Client: The target is 2'-5' RNA ligase from Halobacteria, with this sequence: MTVIVGPTLPDPYSDRVETVWDDLVAAFGIDRYVNPYPHVTLYALDDVSDLQTVEDVVRDVAANHEPVPVHTDGIGVFPQNAVWLPVARSPELAALHRDVVAAVGDLGDAPVPFYDPARWFPHVGFALGLEDELTGEIVTYLLNYDFAWSFEFETIAITRPPEEGDEHELVAAVEL

The starting minibinder is: SSDYWIIEVYDEDTGDLVNILELELKDNRLYVRIIKPDDEVVLKITRNREDNSYTIYVYYKGKVYVFELKESN

Predicted structure:
């Protein structure tokens, strides 16, 4: 079982990200971003056998943190033609990230190395699975938006991506 | 009315060309074309709306390279 742990964006920034997802479908005919909860992933775990323990340790971590101030700006591109919204790695966000990874890291297998604190680029997803040529066009399009935002993360979501369906499931929402 | 740049990224240990960015500033808009032979390059682009300049960040193997672009008048 795969589990994703990460804070969600508050309104109106959550709505703005969803609007960007819709705008990309309309402008380029791509598939809409599949995770319906605009968020930053702190960690993802494969082969989780004990979901209750994941929830319990995340609640324990959250109890030791205050809402996290966040700043965004710009457009990022990961190597596999993934386009995303960069989120500044503030001391508060880095501390939350480190604590979550330490708490959940042994409860499943890491699917990829880039959630390692040394390699992590905090981000909100806009588009995945792009052809090379289209990636540049989407970046060009998105640079006309103003993504210089400031807000606080107040909620950590624990979600389960679909294994055979097309719905992500919200398992828990943990307040900071 | 347009300014054009090519950014080439090379691996300092092997000498291999790992990324090419083509960038054009025209009519206050940045047009981006990403030519990418390697899967370890991360890009970030920000815009300063006060002077309509752009900053290109290229992250490769623990280093960041920063380029400032502004349309010539």
């Amino acid at each position: 079982m795969t589990v994703i742990v990460g804070p969600t964006l508050p309104d109106p920034y959550s709505d703005r990200v969803e609007t960007v997802w819709d705008d990309l479908v309309a402008a380029f005919g791509i598939d809409r971003y599949v995770n319906p909860y605009p968020h930053v992933t702190l960690y993802a775990l494969d082969d989780v056998s004990d979901l209750q323990t994941v929830e319990d340790v995340v609640r324990d971590v959250a109890a030791n943190h205050e809402p996290v101030p966040v700043h965004t700006d710009g457009i990022g591109v990961f190597p596999q033609n993934a386009v995303w919204l960069p989120v500044a790695r503030s001391p508060e966000l880095a501390a939350l990230h480190r604590d979550v990874v330490a708490a959940v890291g042994d409860l499943g297998d890491a699917p990829v190395p880039f959630y390692d604190p040394a390699r992590w680029f905090p981000h909100v997803g806009f588009a995945l699975g792009l052809e090379d040529e289209l990636t540049g066009e989407i970046v060009t399009y998105l640079l006309n938006y103003d993504f210089a935002w400031s807000f606080e993360f107040e909620t950590i979501a624990i979600t389960r991506p679909p294994e055979e369906g097309d719905e992500h499931e919200l398992v828990a929402a943990v307040e900071l | 009315s347009s300014d054009y740049w090519i950014i080439e990224v090379y691996d300092e240990d092997t000498g291999d060309l790992v990324n090419i960015l083509e960038l054009e500033l025209k009519d206050n808009r940045l047009y981006v074309r990403i030519i990418k032979p390697d899967d370890e390059v991360v890009l970030k682009i920000t815009r300063n709306r006060e002077d309509n300049s752009y900053t290109i960040y290229v992250y490769y193997k623990g280093k960041v390279y920063v380029f400032e672009l502004k349309e010539s008048n």

Consultant: All structures and effects discussed here are a model's predictions, plausible but unconfirmed by measurement.

Client: The first step changes the binder's L to E at position 30, V to I at 41 and Y to I at 59. L30 rests on target L143, V41 grazes target V77 through P79, and Y59 lies against target F121. What happens?

Consultant: Computed binding goes down sharply, and no reliable complex emerges. Putting a charge beside a leucine and removing an aromatic partner from a phenylalanine could both contribute. The starting design remains the parent sequence, which is replaced only by an improvement.

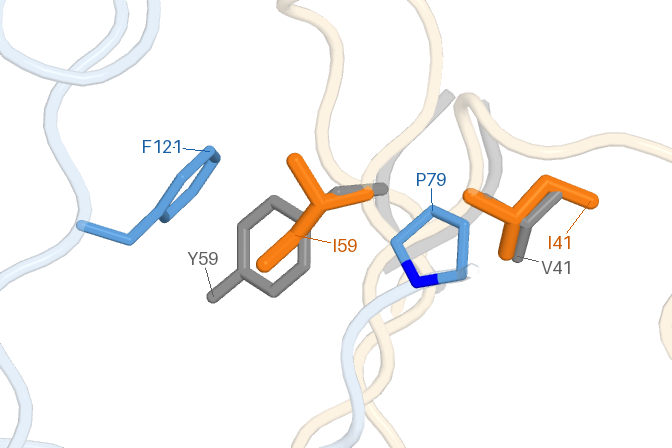
V to I at position 41 and Y to I at 59, with old side chains gray, new ones orange, and target P79 and F121 blue. Throughout, dashed lines are the polar contacts of just the one model drawn; the text follows the consensus of the predictions, so the two can differ.

Client: What about L to F at position 43 and I to T at 45? These fourth-strand residues form backbone hydrogen bonds with target V77 and I75, and their side chains meet target V77 and L143.

Consultant: That is expected to hurt. The contacts survive, and binder R29 settles against target N144, but polar threonine or rigid phenylalanine probably suits this aliphatic patch less well.

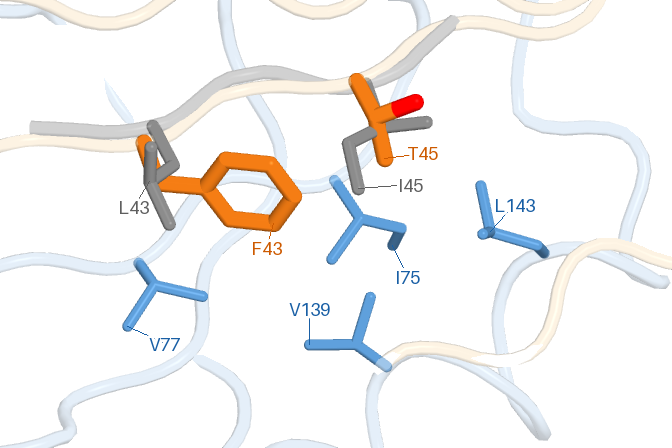
L to F at position 43 and I to T at 45, with target I75, V77, V139 and L143.

Client: And L to I at position 30, K to Q at 36 and R to P at 49? L30 touches target L143, K36 has no lasting partner, and loop residue R49 hydrogen-bonds to target Y145's backbone while lying against D146.

Consultant: Computed binding goes down. I30 still reaches L143 and Q36 skims the target, but P49 loses the loop's contacts. Proline cannot donate arginine's hydrogen bond, a plausible part of the cost.

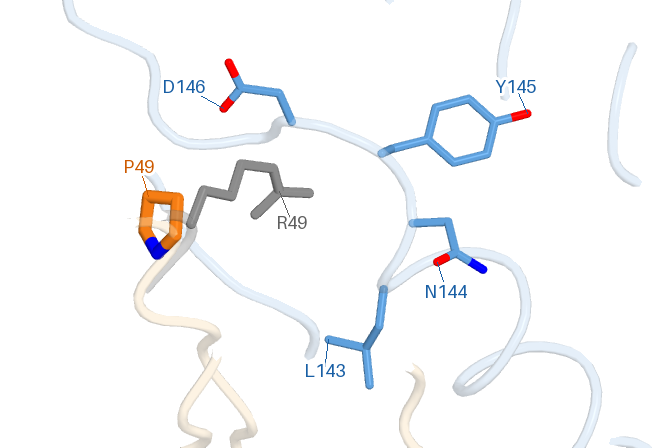
R to P at position 49, beside target L143 through D146.

Client: Suppose the residues pairing with target V77 and I75 change from L to G at position 43 and I to V at 45?

Consultant: Predicted binding falls steeply, and the binder cannot be placed with confidence. Both mutations remove nonpolar bulk, and glycine may loosen the strand that pairs with the target.

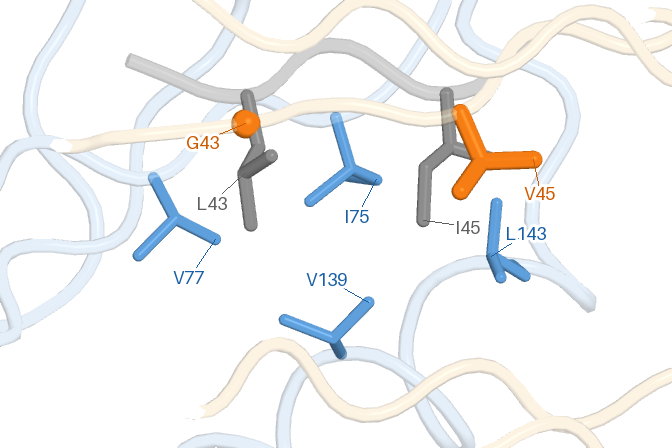
L to G at position 43 and I to V at 45, overlaid on the parent's pose with target I75, V77, V139 and L143.

Client: How about E to R at position 8, K to F at 44 and R to K at 47? E8 has no steady contact, K44 leans on target P86, and R47 brushes target L143 and N144.

Consultant: Computed binding is about unchanged. F44 keeps the P86 contact, K47 brushes L143, and binder T46 leaves target G74. A ring apparently can stand in for lysine's hydrocarbon stem.

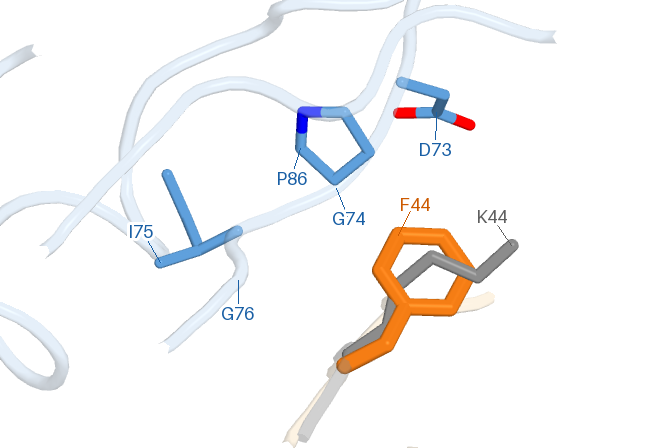
K to F at position 44, with target D73 through G76 and P86.

Client: Take E to L at position 40, L to F at 43 and I to W at 45. E40 grazes target P79 from a loop, while L43 and I45 cover target V77 and L143.

Consultant: This is expected to hurt badly. The backbone pairing holds and W45 spreads across target V77, V139 and L143, but F43 no longer packs against V77, and L40 stays peripheral. The large rings may crowd each other.

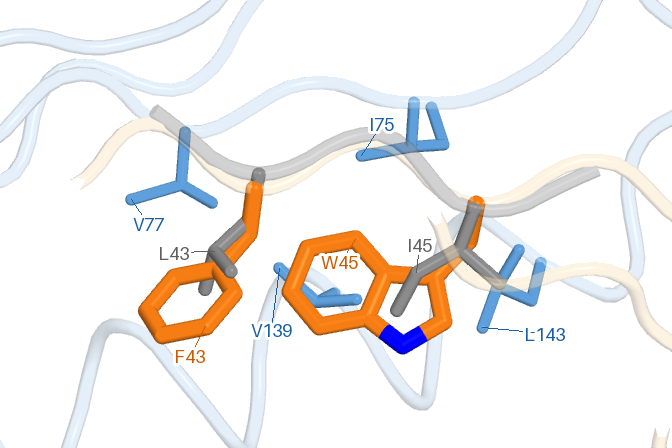
L to F at position 43 and I to W at 45, with target I75, V77, V139 and L143.

Client: On the third strand, what of L to W at position 30 and V to N at 32? L30 meets target L143; V32 sits on target V139 and hydrogen-bonds through its backbone to T140.

Consultant: Computed binding drops a long way. W30 and N32 only skim the target helix. Binder Y31 and L43 lose their packing, though R47 gains a hydrogen bond to target L143's backbone. Added bulk and polarity likely unseat the strand.

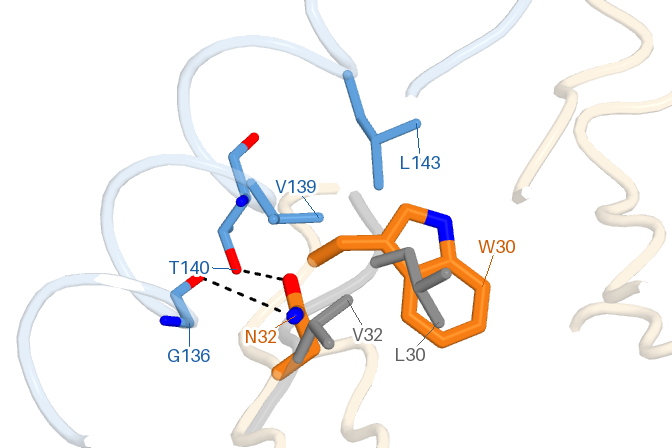
L to W at position 30 and V to N at 32, facing target G136, V139, T140 and L143.

Client: Next come D to K at position 39, E to D at 40 and L to I at 43. Both loop residues graze target P79, D39 also Q80, and L43 rests on target V77.

Consultant: The prediction hardly moves. The loop still grazes P79, and I43 keeps the backbone bond without the side-chain packing, suggesting that this packing is dispensable.

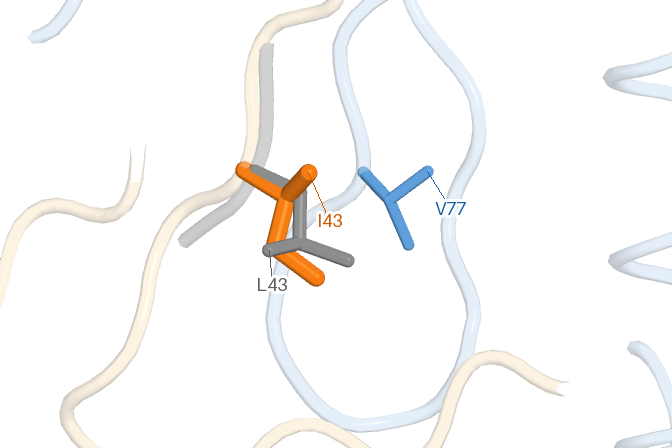
L to I at position 43, beside target V77.

Client: And E to D at position 12, D to G at 16 and R to N at 29? Only R29 makes even light contact, at target N144.

Consultant: Computed binding stays roughly level. N29 brushes the same residue and the others remain unengaged, which probably explains the tolerance.

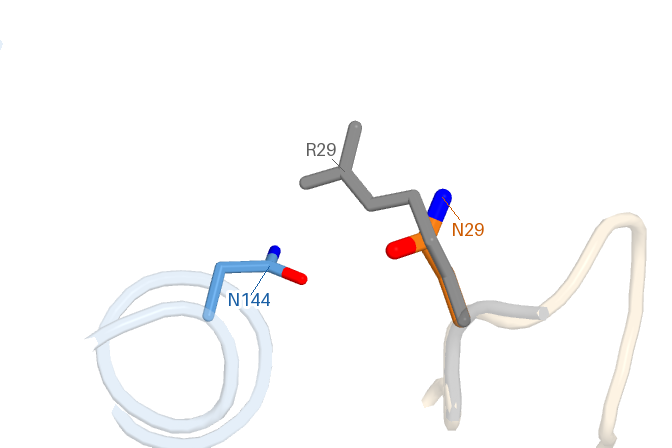
R to N at position 29, near target N144.

Client: What about Y to H at position 31 and V to T at 32, which lie against target T140 and V139?

Consultant: The pair is expected to hurt. Existing contacts persist, and T32 even adds a hydrogen bond to target G136's backbone, so contacts alone don't explain it. Greater polarity may be costly to bury.

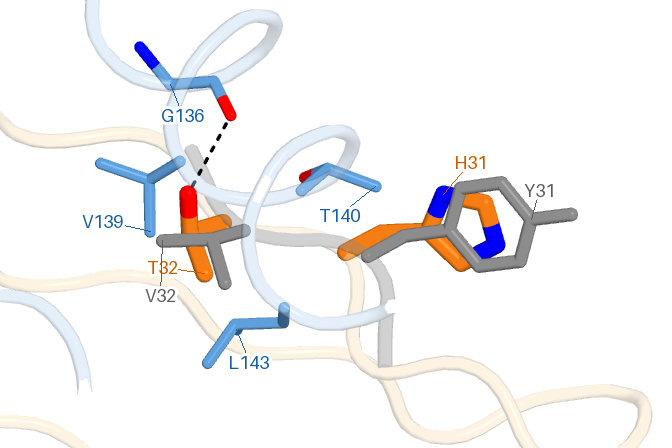
Y to H at position 31 and V to T at 32, facing target G136, V139, T140 and L143.

Client: Consider R to I at position 29, P to M at 37 and L to I at 43. R29 grazes target N144, P37 has no stable contact, and L43 pairs with target V77.

Consultant: Computed binding goes up greatly, and this becomes the parent sequence. M37, on the third strand, now covers target V77, F78 and P79. I29 stays peripheral, I43 keeps only its backbone bond, and binder T46 leaves target G74. Flexible methionine reaching a hydrophobic patch is a likely explanation, though this step doesn't isolate it.

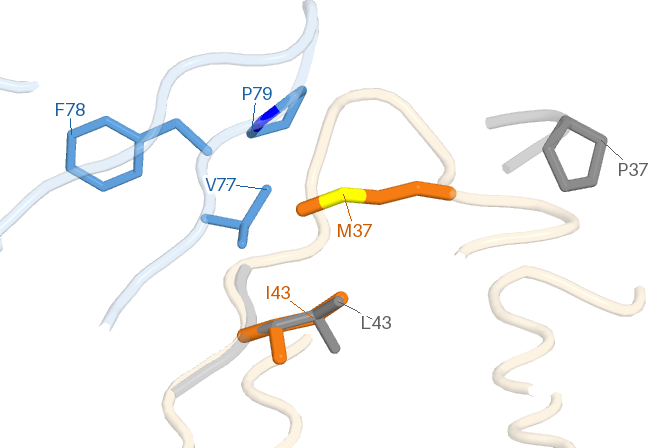
P to M at position 37 and L to I at 43, with target V77, F78 and P79.

Client: From there, V to K at position 32 and R to H at 49? V32 holds target V139 and T140; R49 now bonds to the backbones of target L143 and Y145.

Consultant: That is expected to hurt considerably. K32 merely skims the helix. H49 keeps the Y145 bond and lies against target N144 and D146, but loses the L143 bond. New hydrogen bonds from binder L30 and R47 don't compensate, perhaps because lysine's charge fits poorly beside V139.

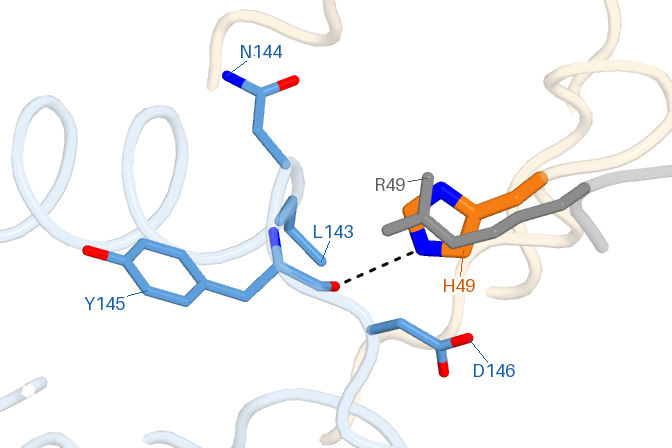
R to H at position 49, beside target L143 through D146.

Client: How do Y to R at position 31, D to E at 38 and V to R at 41 fare? Y31 rests on target T140, D38 grazes target P79, and V41 grazes both that and V77.

Consultant: Computed binding goes far down. Contacts change little, with binder I34 adding target T135, so they offer no clear cause. The arginines may be unwelcome near nonpolar surface.

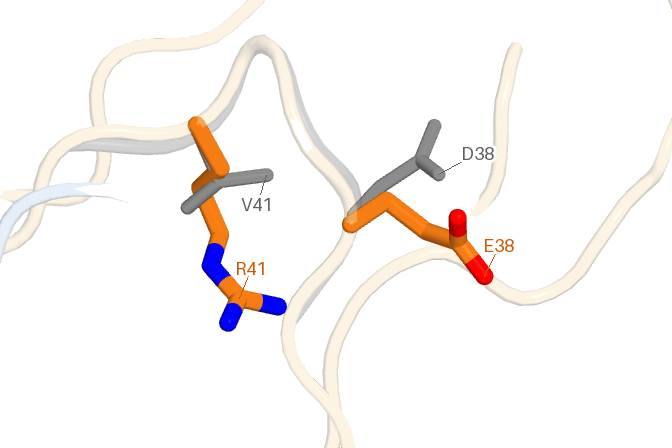
D to E at position 38 and V to R at 41, with no target residue near enough to draw.

Client: And E to D at position 40, at the edge of target P79, with I to L at 45, which engages target I75 and L143?

Consultant: No real change is expected. D40 still grazes P79, while L45 keeps its partners and adds target V139. A similarly sized aliphatic residue seems to serve equally well.

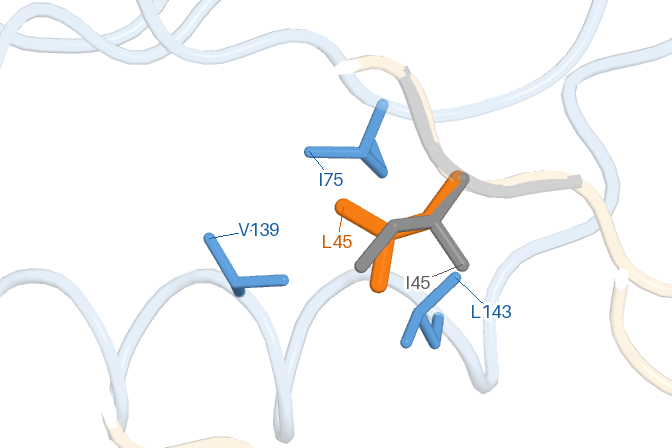
I to L at position 45, with target I75, V139 and L143.

Client: What about I to L at position 43 and K to I at 44? I43 bonds to target V77's backbone, and K44 leans on target P86.

Consultant: This is expected to help, and both mutations enter the parent sequence. L43 regains its packing against V77, and I44 reaches target W84 as well as P86. Since leucine and isoleucine looked interchangeable at 43, the nonpolar contact at 44 is the likelier contributor, though it isn't tested alone.

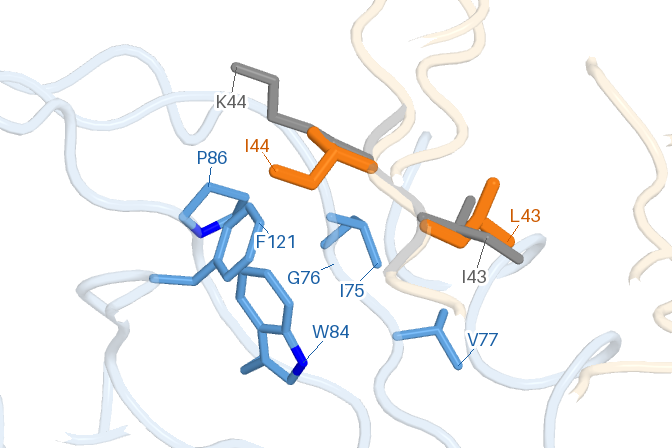
I to L at position 43 and K to I at 44, with target V77, W84, P86 and their neighbors.

Client: Then L to I at position 43 and I to V at 56? L43 sits on target V77; I56, on the fifth strand, has no regular target partner.

Consultant: Computed binding holds about steady, so the parent sequence stays. V56 remains unengaged and I43 again retains just the backbone bond, which appears to suffice.

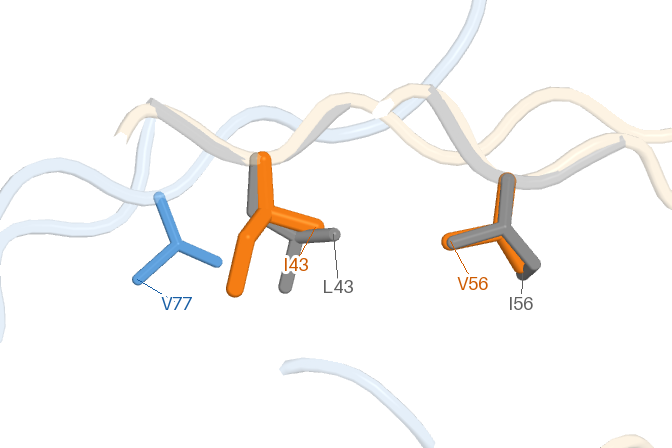
L to I at position 43 and I to V at 56, with target V77.

Client: What follows from E to R at position 8, outside the interface, and M to I at 37, which covers target V77 through P79?

Consultant: Predicted binding plunges, leaving no dependable complex. R8 is tolerated in an earlier step, so suspicion falls on I37: shorter and branched, it may not reach where methionine does.

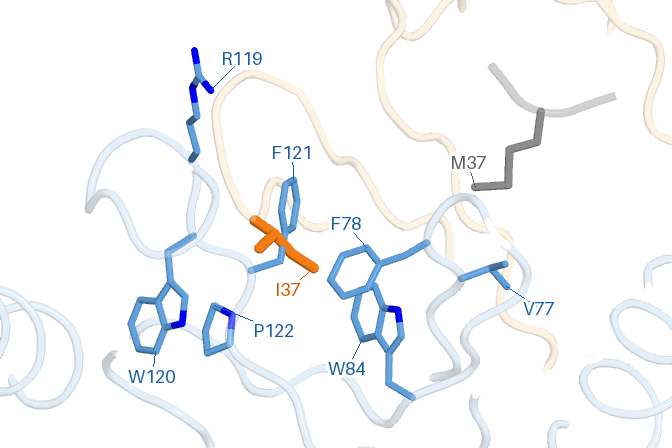
M to I at position 37, overlaid on the parent's pose with target V77, F78, W84 and R119 through P122.

Client: And L to K at position 30, D to S at 38 and Y to N at 54? L30 now only brushes target T140 and L143, D38 grazes target P79, and Y54 lies against L143.

Consultant: These are expected to hurt severely, and the binder's placement becomes uncertain. A charge and a small polar residue probably strip L143 of its hydrophobic surroundings.

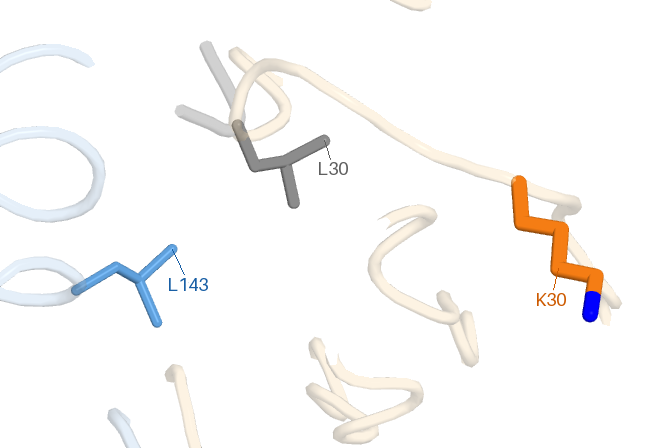
L to K at position 30, overlaid on the parent's pose with target L143.

Client: Which design is best overall?

Consultant: The parent sequence from step fifteen, which differs from the start by I29, M37 and I44. Its computed binding is far better than the start's, with a confidently predicted interface: SSDYWIIEVYDEDTGDLVNILELELKDNILYVRIIKMDDEVVLIITRNREDNSYTIYVYYKGKVYVFELKESN

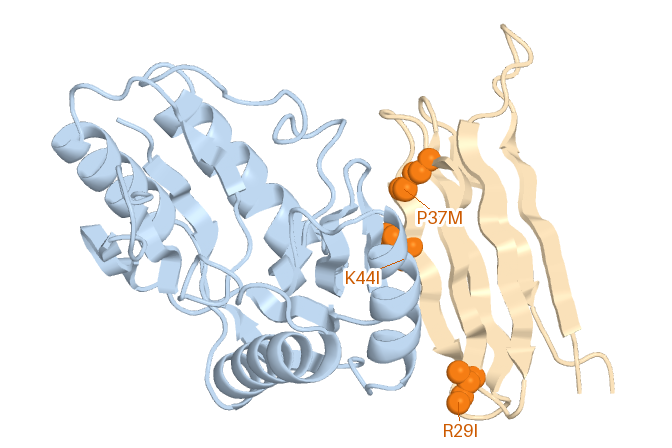
The final complex, with the target pale blue, the binder pale orange and side chains changed from the start as orange spheres.

Client: So what does this target want from a binder?

Consultant: The predictions favor a strand whose backbone pairs with target V77 and I75 through binder positions 43 and 45, each carrying leucine or isoleucine. Around it they favor nonpolar cover: M37 on target V77 through P79, I44 on target W84 and P86, and V42 and Y59 on target F121. Along the target helix, the best design keeps Y31 on T140, V32 on V139 and Y54 on L143, with binder L30 nearby and R49 hydrogen-bonding to the target backbone at the helix's end.

They disfavor glycine at 43, paired aromatics at 43 and 45, polar or charged residues at 30 and 32, isoleucine at 37, and replacing R49. These mutations all come in combinations, so each individual preference remains an inference.